# Designing a minibinder against a bacterial GNAT acetyltransferase

## The starting design

The starting design was a 69-residue minibinder, built largely of β-strands and set against a bacterial GNAT family acetyltransferase. Every structure and binding effect described here was predicted by computer rather than measured in a laboratory.

Target sequence: MQALRIFRHVQDTLARYGASAALHDIGCHAVNVIAEFQILRGMTARLRDINDPSLFDAPGFHGRFVSSGELAERYEGAHELSSAFLLEASLRGDRCYALFEGDALASYGWYSNLPSPIDEHFVLHFARVYTYMYKGYTLPAYRGMRLHAVGMCRALREFTAEGKAGLISYVQSNNFASLRSVARMGYRIFGEVYLLRVGGRRLTYATKSCRDYDFRVEPTARPRRGDRSLPRVSGSRESP

Starting binder sequence: MDRYISASRIFDRDDDDYTIFQLRFGNNTFLAMLDKDGDIFIERDDGYWYRVPFADETKRYLIRLIASV

A model of the two together, with the target as the first chain:
Amino acid sequence: MQALRIFRHVQDTLARYGASAALHDIGCHAVNVIAEFQILRGMTARLRDINDPSLFDAPGFHGRFVSSGELAERYEGAHELSSAFLLEASLRGDRCYALFEGDALASYGWYSNLPSPIDEHFVLHFARVYTYMYKGYTLPAYRGMRLHAVGMCRALREFTAEGKAGLISYVQSNNFASLRSVARMGYRIFGEVYLLRVGGRRLTYATKSCRDYDFRVEPTARPRRGDRSLPRVSGSRESP
Amino acid sequence: MDRYISASRIFDRDDDDYTIFQLRFGNNTFLAMLDKDGDIFIERDDGYWYRVPFADETKRYLIRLIASV
């Protein structure tokens, strides 16, 4: 029963994060009964704001940028690295910073300099002086070792050396655990974007402070129906 | 340019408004479309075409490959 499940979730939020968070969560759930509604909190991280030197060090691990081709050859279909994802990331020129233990992949993060999908309905835009951080992943055997944070800080250092002002990203406003985590890492929240999908319409609003970052969300172009008269690539399934 | 990407034009299905071509990424093949406005779409498993942003260098490379047929 959805009502009981929501009640338990709100009760858990109140217990863990307090009354203000619980009220916010109740409001979001109420709107989502009739629509799809999200608040994204935009945030940036700059190298000079990272004061903990241990965030750059993971003893026993080596980090580097890794091409989409290498990832496809070694890890396709595993660890959320599908060939479709890798192709699209490669077309955007996105970069992957990965941490390895010997030859074993342990953790990775993805970075883009182009407008990037949030989901199938919305695309994120941001100022060119920032690099967008999105897909982070730590393999189960390596969780709890702060490898995601180390990888991100090392990538931030590299992008800063290349002339970027810092990293840009977002967290959903009701993801309280992530909000605490990114604050500890040195991210600073600058504003919000409100996303609403109702009755086939897609509406967005960005707070005034988002303008300093060109941080805005736009509806994606609607997917176009495939032309049924065009052949699909028959026999294209790989088979050595 | 990532050496895992190549392209070829599917000539029989050309329209004045768009060009259909095949993208190869490693051992995988995808159908793609370049429209008259210069946007590129990839066909996914659901049969719909999804717009994909391209780095400028990658786009110029792919357009050259398609035009060379």

The binder covered two regions of the target. On a helical surface, binder F25 packed against target S68, A72, L86 and L87, and F30 against S83, A84 and L87. Binder V52, F54 and T58 gathered around target L91, while R44 formed a salt bridge with target E88. Along the target's arginine-rich C-terminal tail, the binder's fifth strand made backbone hydrogen bonds, from G47 to target G226 and from W49 to target R224.

Each candidate was made from the best design so far, called the baseline, and compared with it. All mutations were in the binder.

## Candidate 1: R13F

R13F was predicted to be harmless, with no real gain. The loop arginine had no stable partner, whereas phenylalanine lay against target L230 and P231. This nonpolar contact apparently added little, and the baseline stayed.

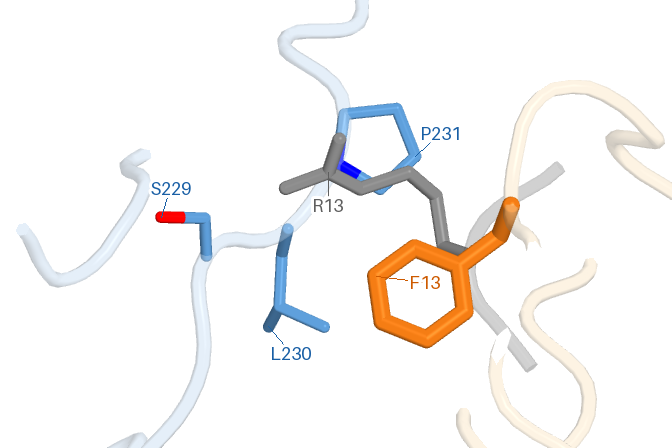
R13F near target L230 and P231, with the old side chain gray, the new one orange and target residues blue. Here and below, any dashes link polar atoms that lie close in one sampled model; the text follows the consensus of the predictions, so the two can differ.

## Candidate 2: R44H

R44H underperformed in silico and was dropped. On strand 4, the salt bridge to target E88 became a hydrogen bond, and binder F41 lost contact with target R224. Histidine is shorter than arginine and usually neutral, so it probably made a poorer partner for the glutamate.

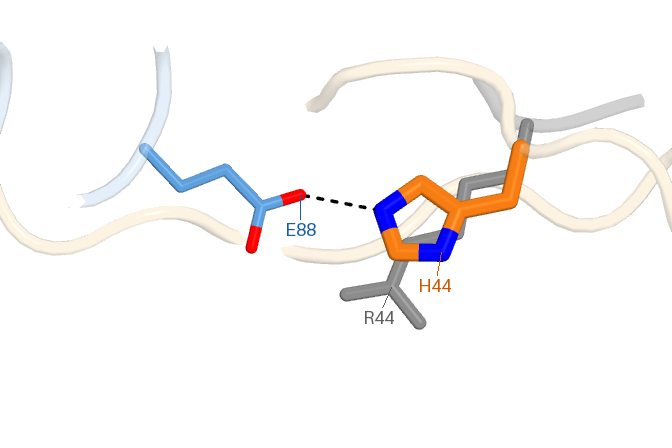
R44H beside target E88.

## Candidate 3: L23E, N27M, N28D, T58N

Together, L23E, N27M, N28D and T58N were predicted to be very harmful and were discarded. The candidate had no reliable pose. In the baseline, L23 had grazed target L87 and L91, N27 had no stable partner, N28 had hydrogen-bonded to target E76, and T58 had rested on L91. Placing acids beside leucines and a glutamate could have been costly, though no single mutation could be blamed.

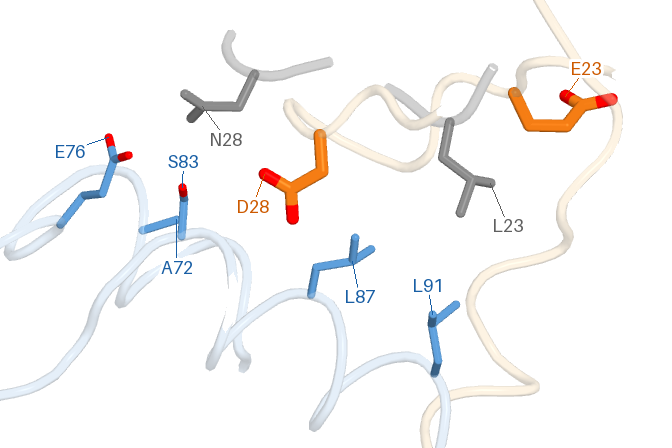
N28D and L23E overlaid on the earlier pose, near target E76, S83, L87 and L91.

## Candidate 4: F25V, D45N

The pair F25V and D45N was predicted to diminish binding and was rejected. Its placement on the target was uncertain. Valine was probably too short to span the helical patch that F25 had covered, whereas D45 had only brushed target R232. Neither mutation was tested alone.

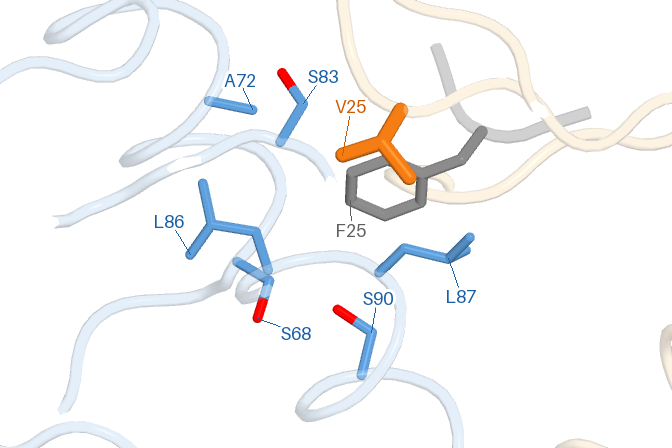
F25V among target S68, A72, L86 and L87.

## Candidate 5: P53Y

P53Y outperformed the baseline in silico and replaced it. The loop proline had touched only target R92. Tyrosine kept that contact and reached target P115 and V123, suggesting that a larger side chain could use this nonpolar surface. Binder Y4 also gained contact with target E73.

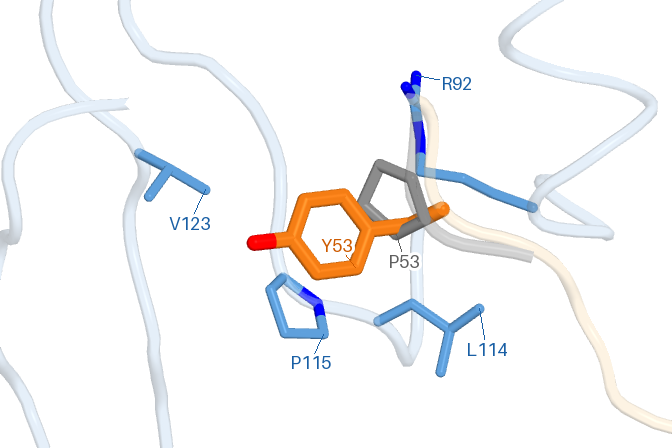
P53Y with target R92, L114, P115 and V123.

## Candidate 6: D35W, F41Q, Y48F, W49L

Combining D35W, F41Q, Y48F and W49L was predicted to be harmful, so the baseline stood. Target R224 lost its salt bridge with D35, its packing with F41, Y48 and W49, and its backbone bond to position 49. The binder shifted, and F48 moved to target S229. New contacts with R224, including W35 packing and salt bridges from D37 and D39, apparently did not compensate.

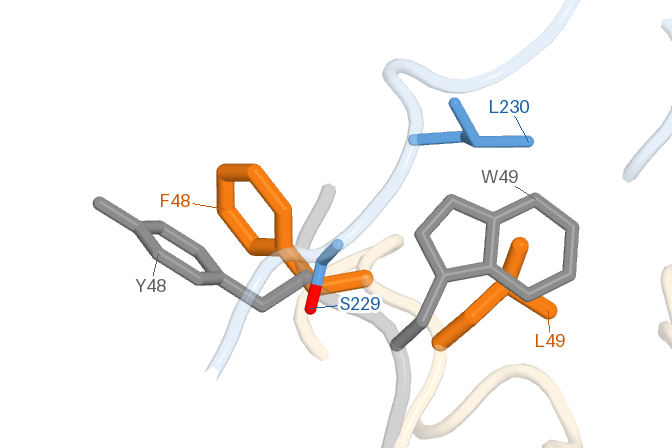
W49L and Y48F near target S229 and L230, with the old binder overlaid on the new pose.

## Candidate 7: R13Q, E43R, W49F, Y53I

R13Q, E43R, W49F and Y53I were jointly predicted to boost binding, and all entered the baseline. F49 preserved tryptophan's contacts with target R224 and L230 and added G226. I53 lay against target R92, L114 and P115. Q13 and R43 only skimmed the tail, and the salt bridge from E43 to target R232 disappeared. Better nonpolar fit may have outweighed that loss, but the credit could not be divided.

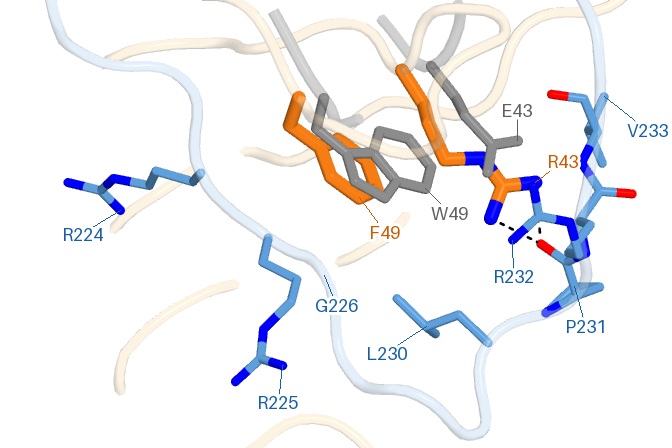
W49F and E43R along target R224, G226, L230 and R232.

## Candidate 8: F49L

F49L alone was predicted to diminish binding sharply and was not kept. No dependable pose emerged. The phenylalanine had packed against target R224, G226 and L230. Since both tryptophan and phenylalanine had served here, a flat aromatic face probably supported the tail in a way that branched leucine could not.

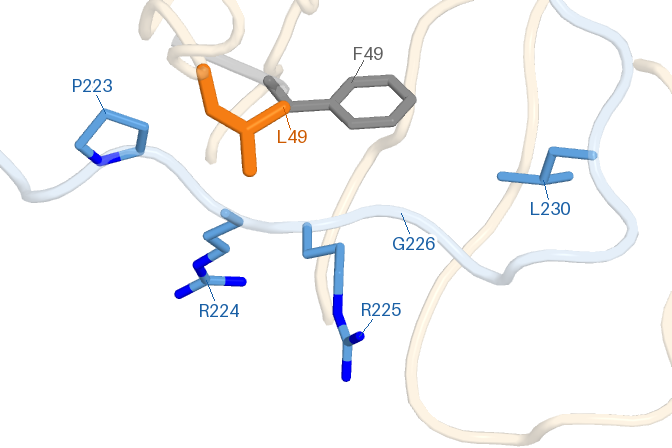
F49L overlaid on the earlier pose, beside target R224, G226 and L230.

## Candidate 9: L23K, I53Y

With L23K and I53Y, the design underperformed badly in silico and was set aside. It could not be placed with confidence. Tyrosine had already been accommodated at position 53, so suspicion fell on the lysine, which put a charge where L23 had bordered target L87. That remained an inference, since the surrounding sequence had changed.

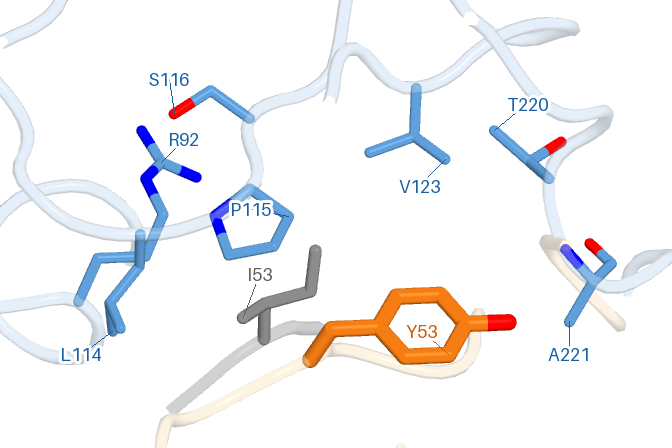
I53Y overlaid on the earlier pose, near target R92, L114, P115 and V123.

## Candidate 10: N28H, F30Y, R43Q, Y50Q

The set N28H, F30Y, R43Q and Y50Q was predicted to be harmful and went no further. H28 hydrogen-bonded to target E76, Y30 did so to S83 and the A84 backbone, and Q43 packed against V233. However, the binder moved, Q50 gave up tyrosine's contact with target P223, and the R44 salt bridge broke. The added hydrogen bonds seemed insufficient to offset these losses.

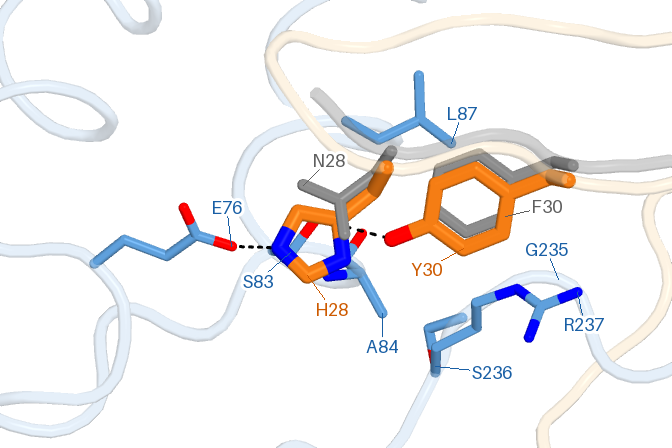
F30Y and N28H with target E76, S83, A84 and L87.

## Candidate 11: F25W, R44W, Y48S, F49W

A large drop in binding was predicted for F25W, R44W, Y48S and F49W, leaving the baseline unchanged. W25 kept the helical contacts and added target S90, but W44 traded the E88 salt bridge for packing on A84. In the shifted pose, S48 scarcely reached the tail, and W49 left target R224 for P231. Disturbing both regions probably mattered more than any surface the tryptophans added.

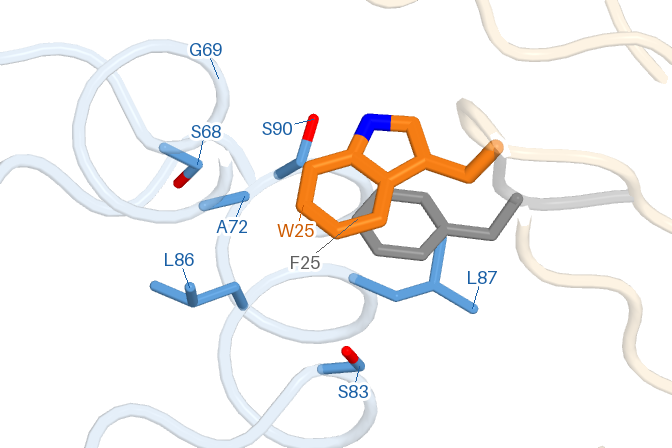
F25W among target S68, A72, L86, L87 and S90.

## Candidate 12: Q13Y, R44K, F49D, I53Q

The candidate carrying Q13Y, R44K, F49D and I53Q underperformed in silico and was dropped. Y13 gained contacts along the tail, and K44 preserved the salt bridge to target E88. D49 kept the backbone bond to target R224 but none of the ring's packing, while Q53 hydrogen-bonded to R92 and lost L114. Reduced nonpolar contact at these two positions was a plausible cause.

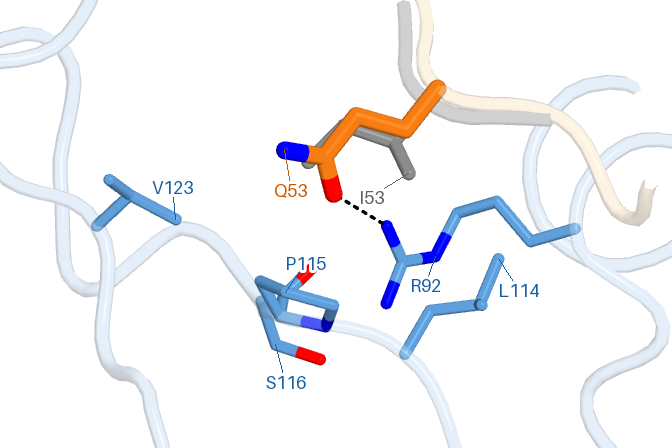
I53Q beside target R92, L114 and P115.

## Candidate 13: I5M, F41M, R44L, A55V

I5M, F41M, R44L and A55V were predicted to be severely harmful as a group and were rejected. No trustworthy pose was found. The original residues had contacted target L87, R224, E88 and L91, respectively. Leucine could not form the E88 salt bridge, but the other mutations may also have contributed.

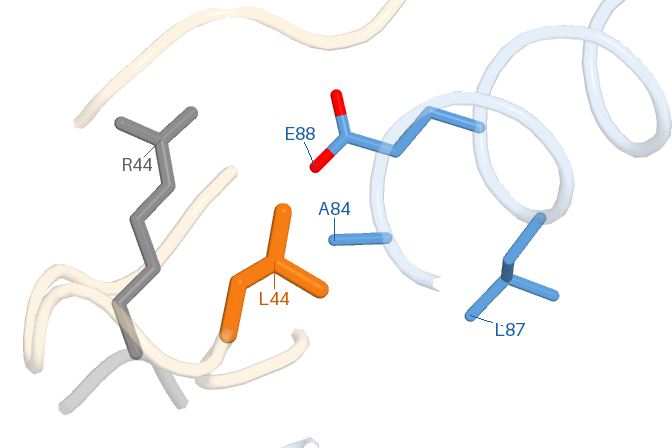
R44L overlaid on the earlier pose, near target A84, L87 and E88.

## Candidate 14: Y4Q, D35Y, Y48P, A55R

Introducing Y4Q, D35Y, Y48P and A55R was predicted to diminish binding greatly, and the baseline remained. Q4 lost target A72 and E73, Y35 exchanged the R224 salt bridge for packing and a hydrogen bond, and P48 lost hold of the tail. R55 kept the backbone bond to target L91 and added R92 and G93. The binder shifted, breaking the R44 salt bridge. Proline, which lacks a backbone NH, may have distorted strand 5.

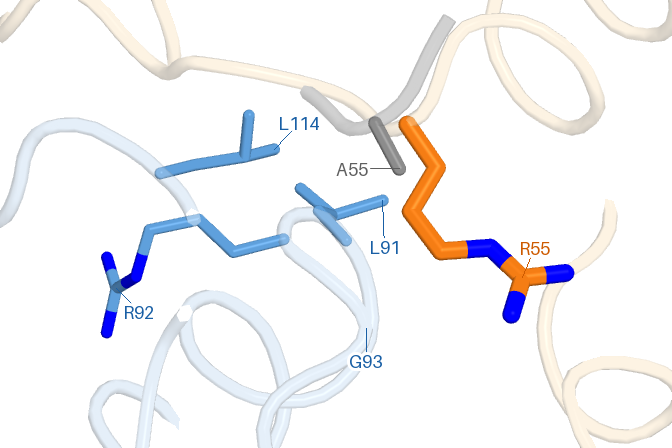
A55R with target L91, R92 and G93.

## Candidate 15: I20L, N28W, F41Q, R43V

I20L, N28W, F41Q and R43V underperformed by a wide margin in silico and were discarded. W28 spread across target E76, S83 and G235 to R237, while V43 remained peripheral. L20 and Q41 largely withdrew from target L230 and R224, respectively, and binder V52 and I53 lost L91 and R92. The tryptophan's broad contact apparently could not repay looser packing elsewhere.

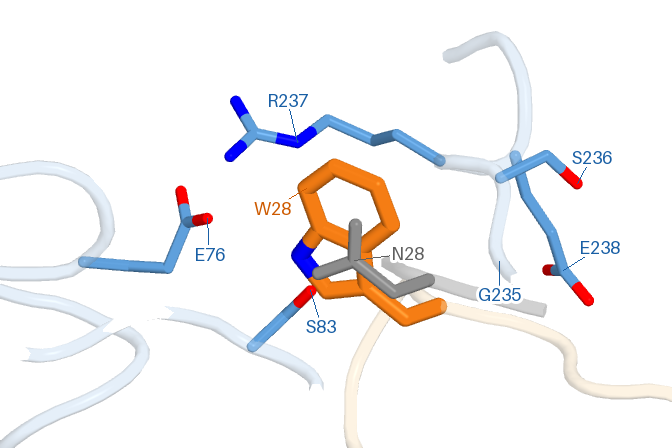
N28W near target E76, S83, G235, S236 and R237.

## Candidate 16: I42V, F54V

I42V and F54V were predicted to boost binding strongly and became part of the baseline. V42 only brushed target L87, and V54 packed against L91 as phenylalanine had. Binder D2 and I5 regained contact with target S90. Smaller side chains might have let the binder settle against the helix, but the contacts did not explain so large a gain or separate the two mutations.

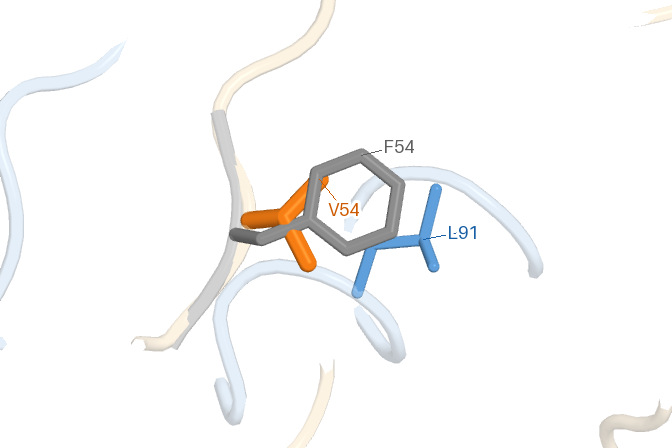
F54V against target L91.

## Candidate 17: D45A, Y48L

D45A with Y48L was predicted to be harmless but no improvement, so neither was adopted. Position 45 had no stable target contact before or after. L48 packed against target P223 and R225 just as tyrosine had, suggesting that this position did not need a ring.

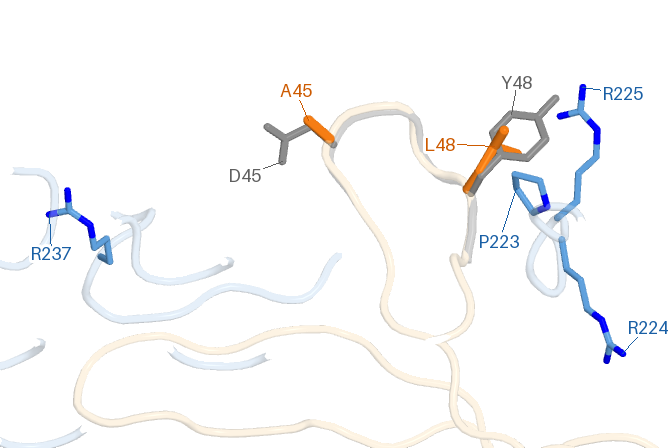
Y48L and D45A with target P223, R224, R225 and R237.

## The final design

Candidate 16 was the best overall. It had a confidently modelled interface and far outperformed the starting design in silico, differing from it by R13Q, I42V, E43R, W49F, P53I and F54V.

Final binder sequence: MDRYISASRIFDQDDDDYTIFQLRFGNNTFLAMLDKDGDIFVRRDDGYFYRVIVADETKRYLIRLIASV

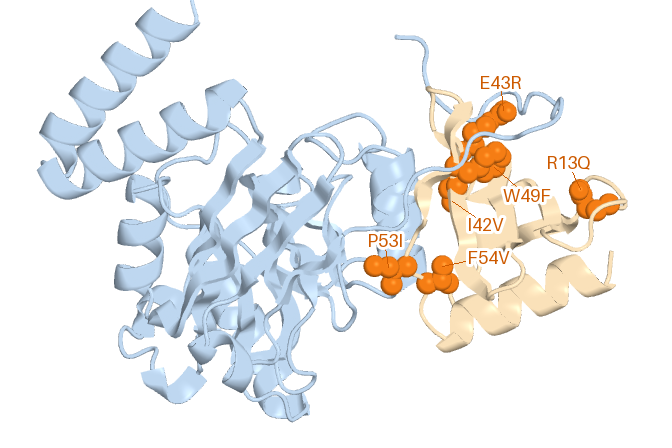
The final complex, with the target pale blue, the binder pale orange and side chains that differ from the start as orange spheres.

## What the predictions favored

On the target's helical surface, the predictions favored nonpolar cover for L87 and L91, supplied by binder I5, L23, F25, F30, V52 and V54. The smaller valines at binder positions 42 and 54 were favored as a pair. Target E88 suited a positive partner at position 44, and the surface around R92 and P115 suited tyrosine or isoleucine at position 53.

Along the tail, the predictions favored an aromatic residue at binder position 49, backbone-bonded to target R224, with D35 and F41 also engaging that arginine. Position 48 accepted tyrosine or leucine.

The clearest mutations to avoid were leucine at 49 and histidine at 44, each tested alone. Charges at 23, a small residue at 25 and glutamine at 41 were also suspect, although they appeared only in combinations. Extra contacts at the edges brought no predicted benefit when the central ones were lost.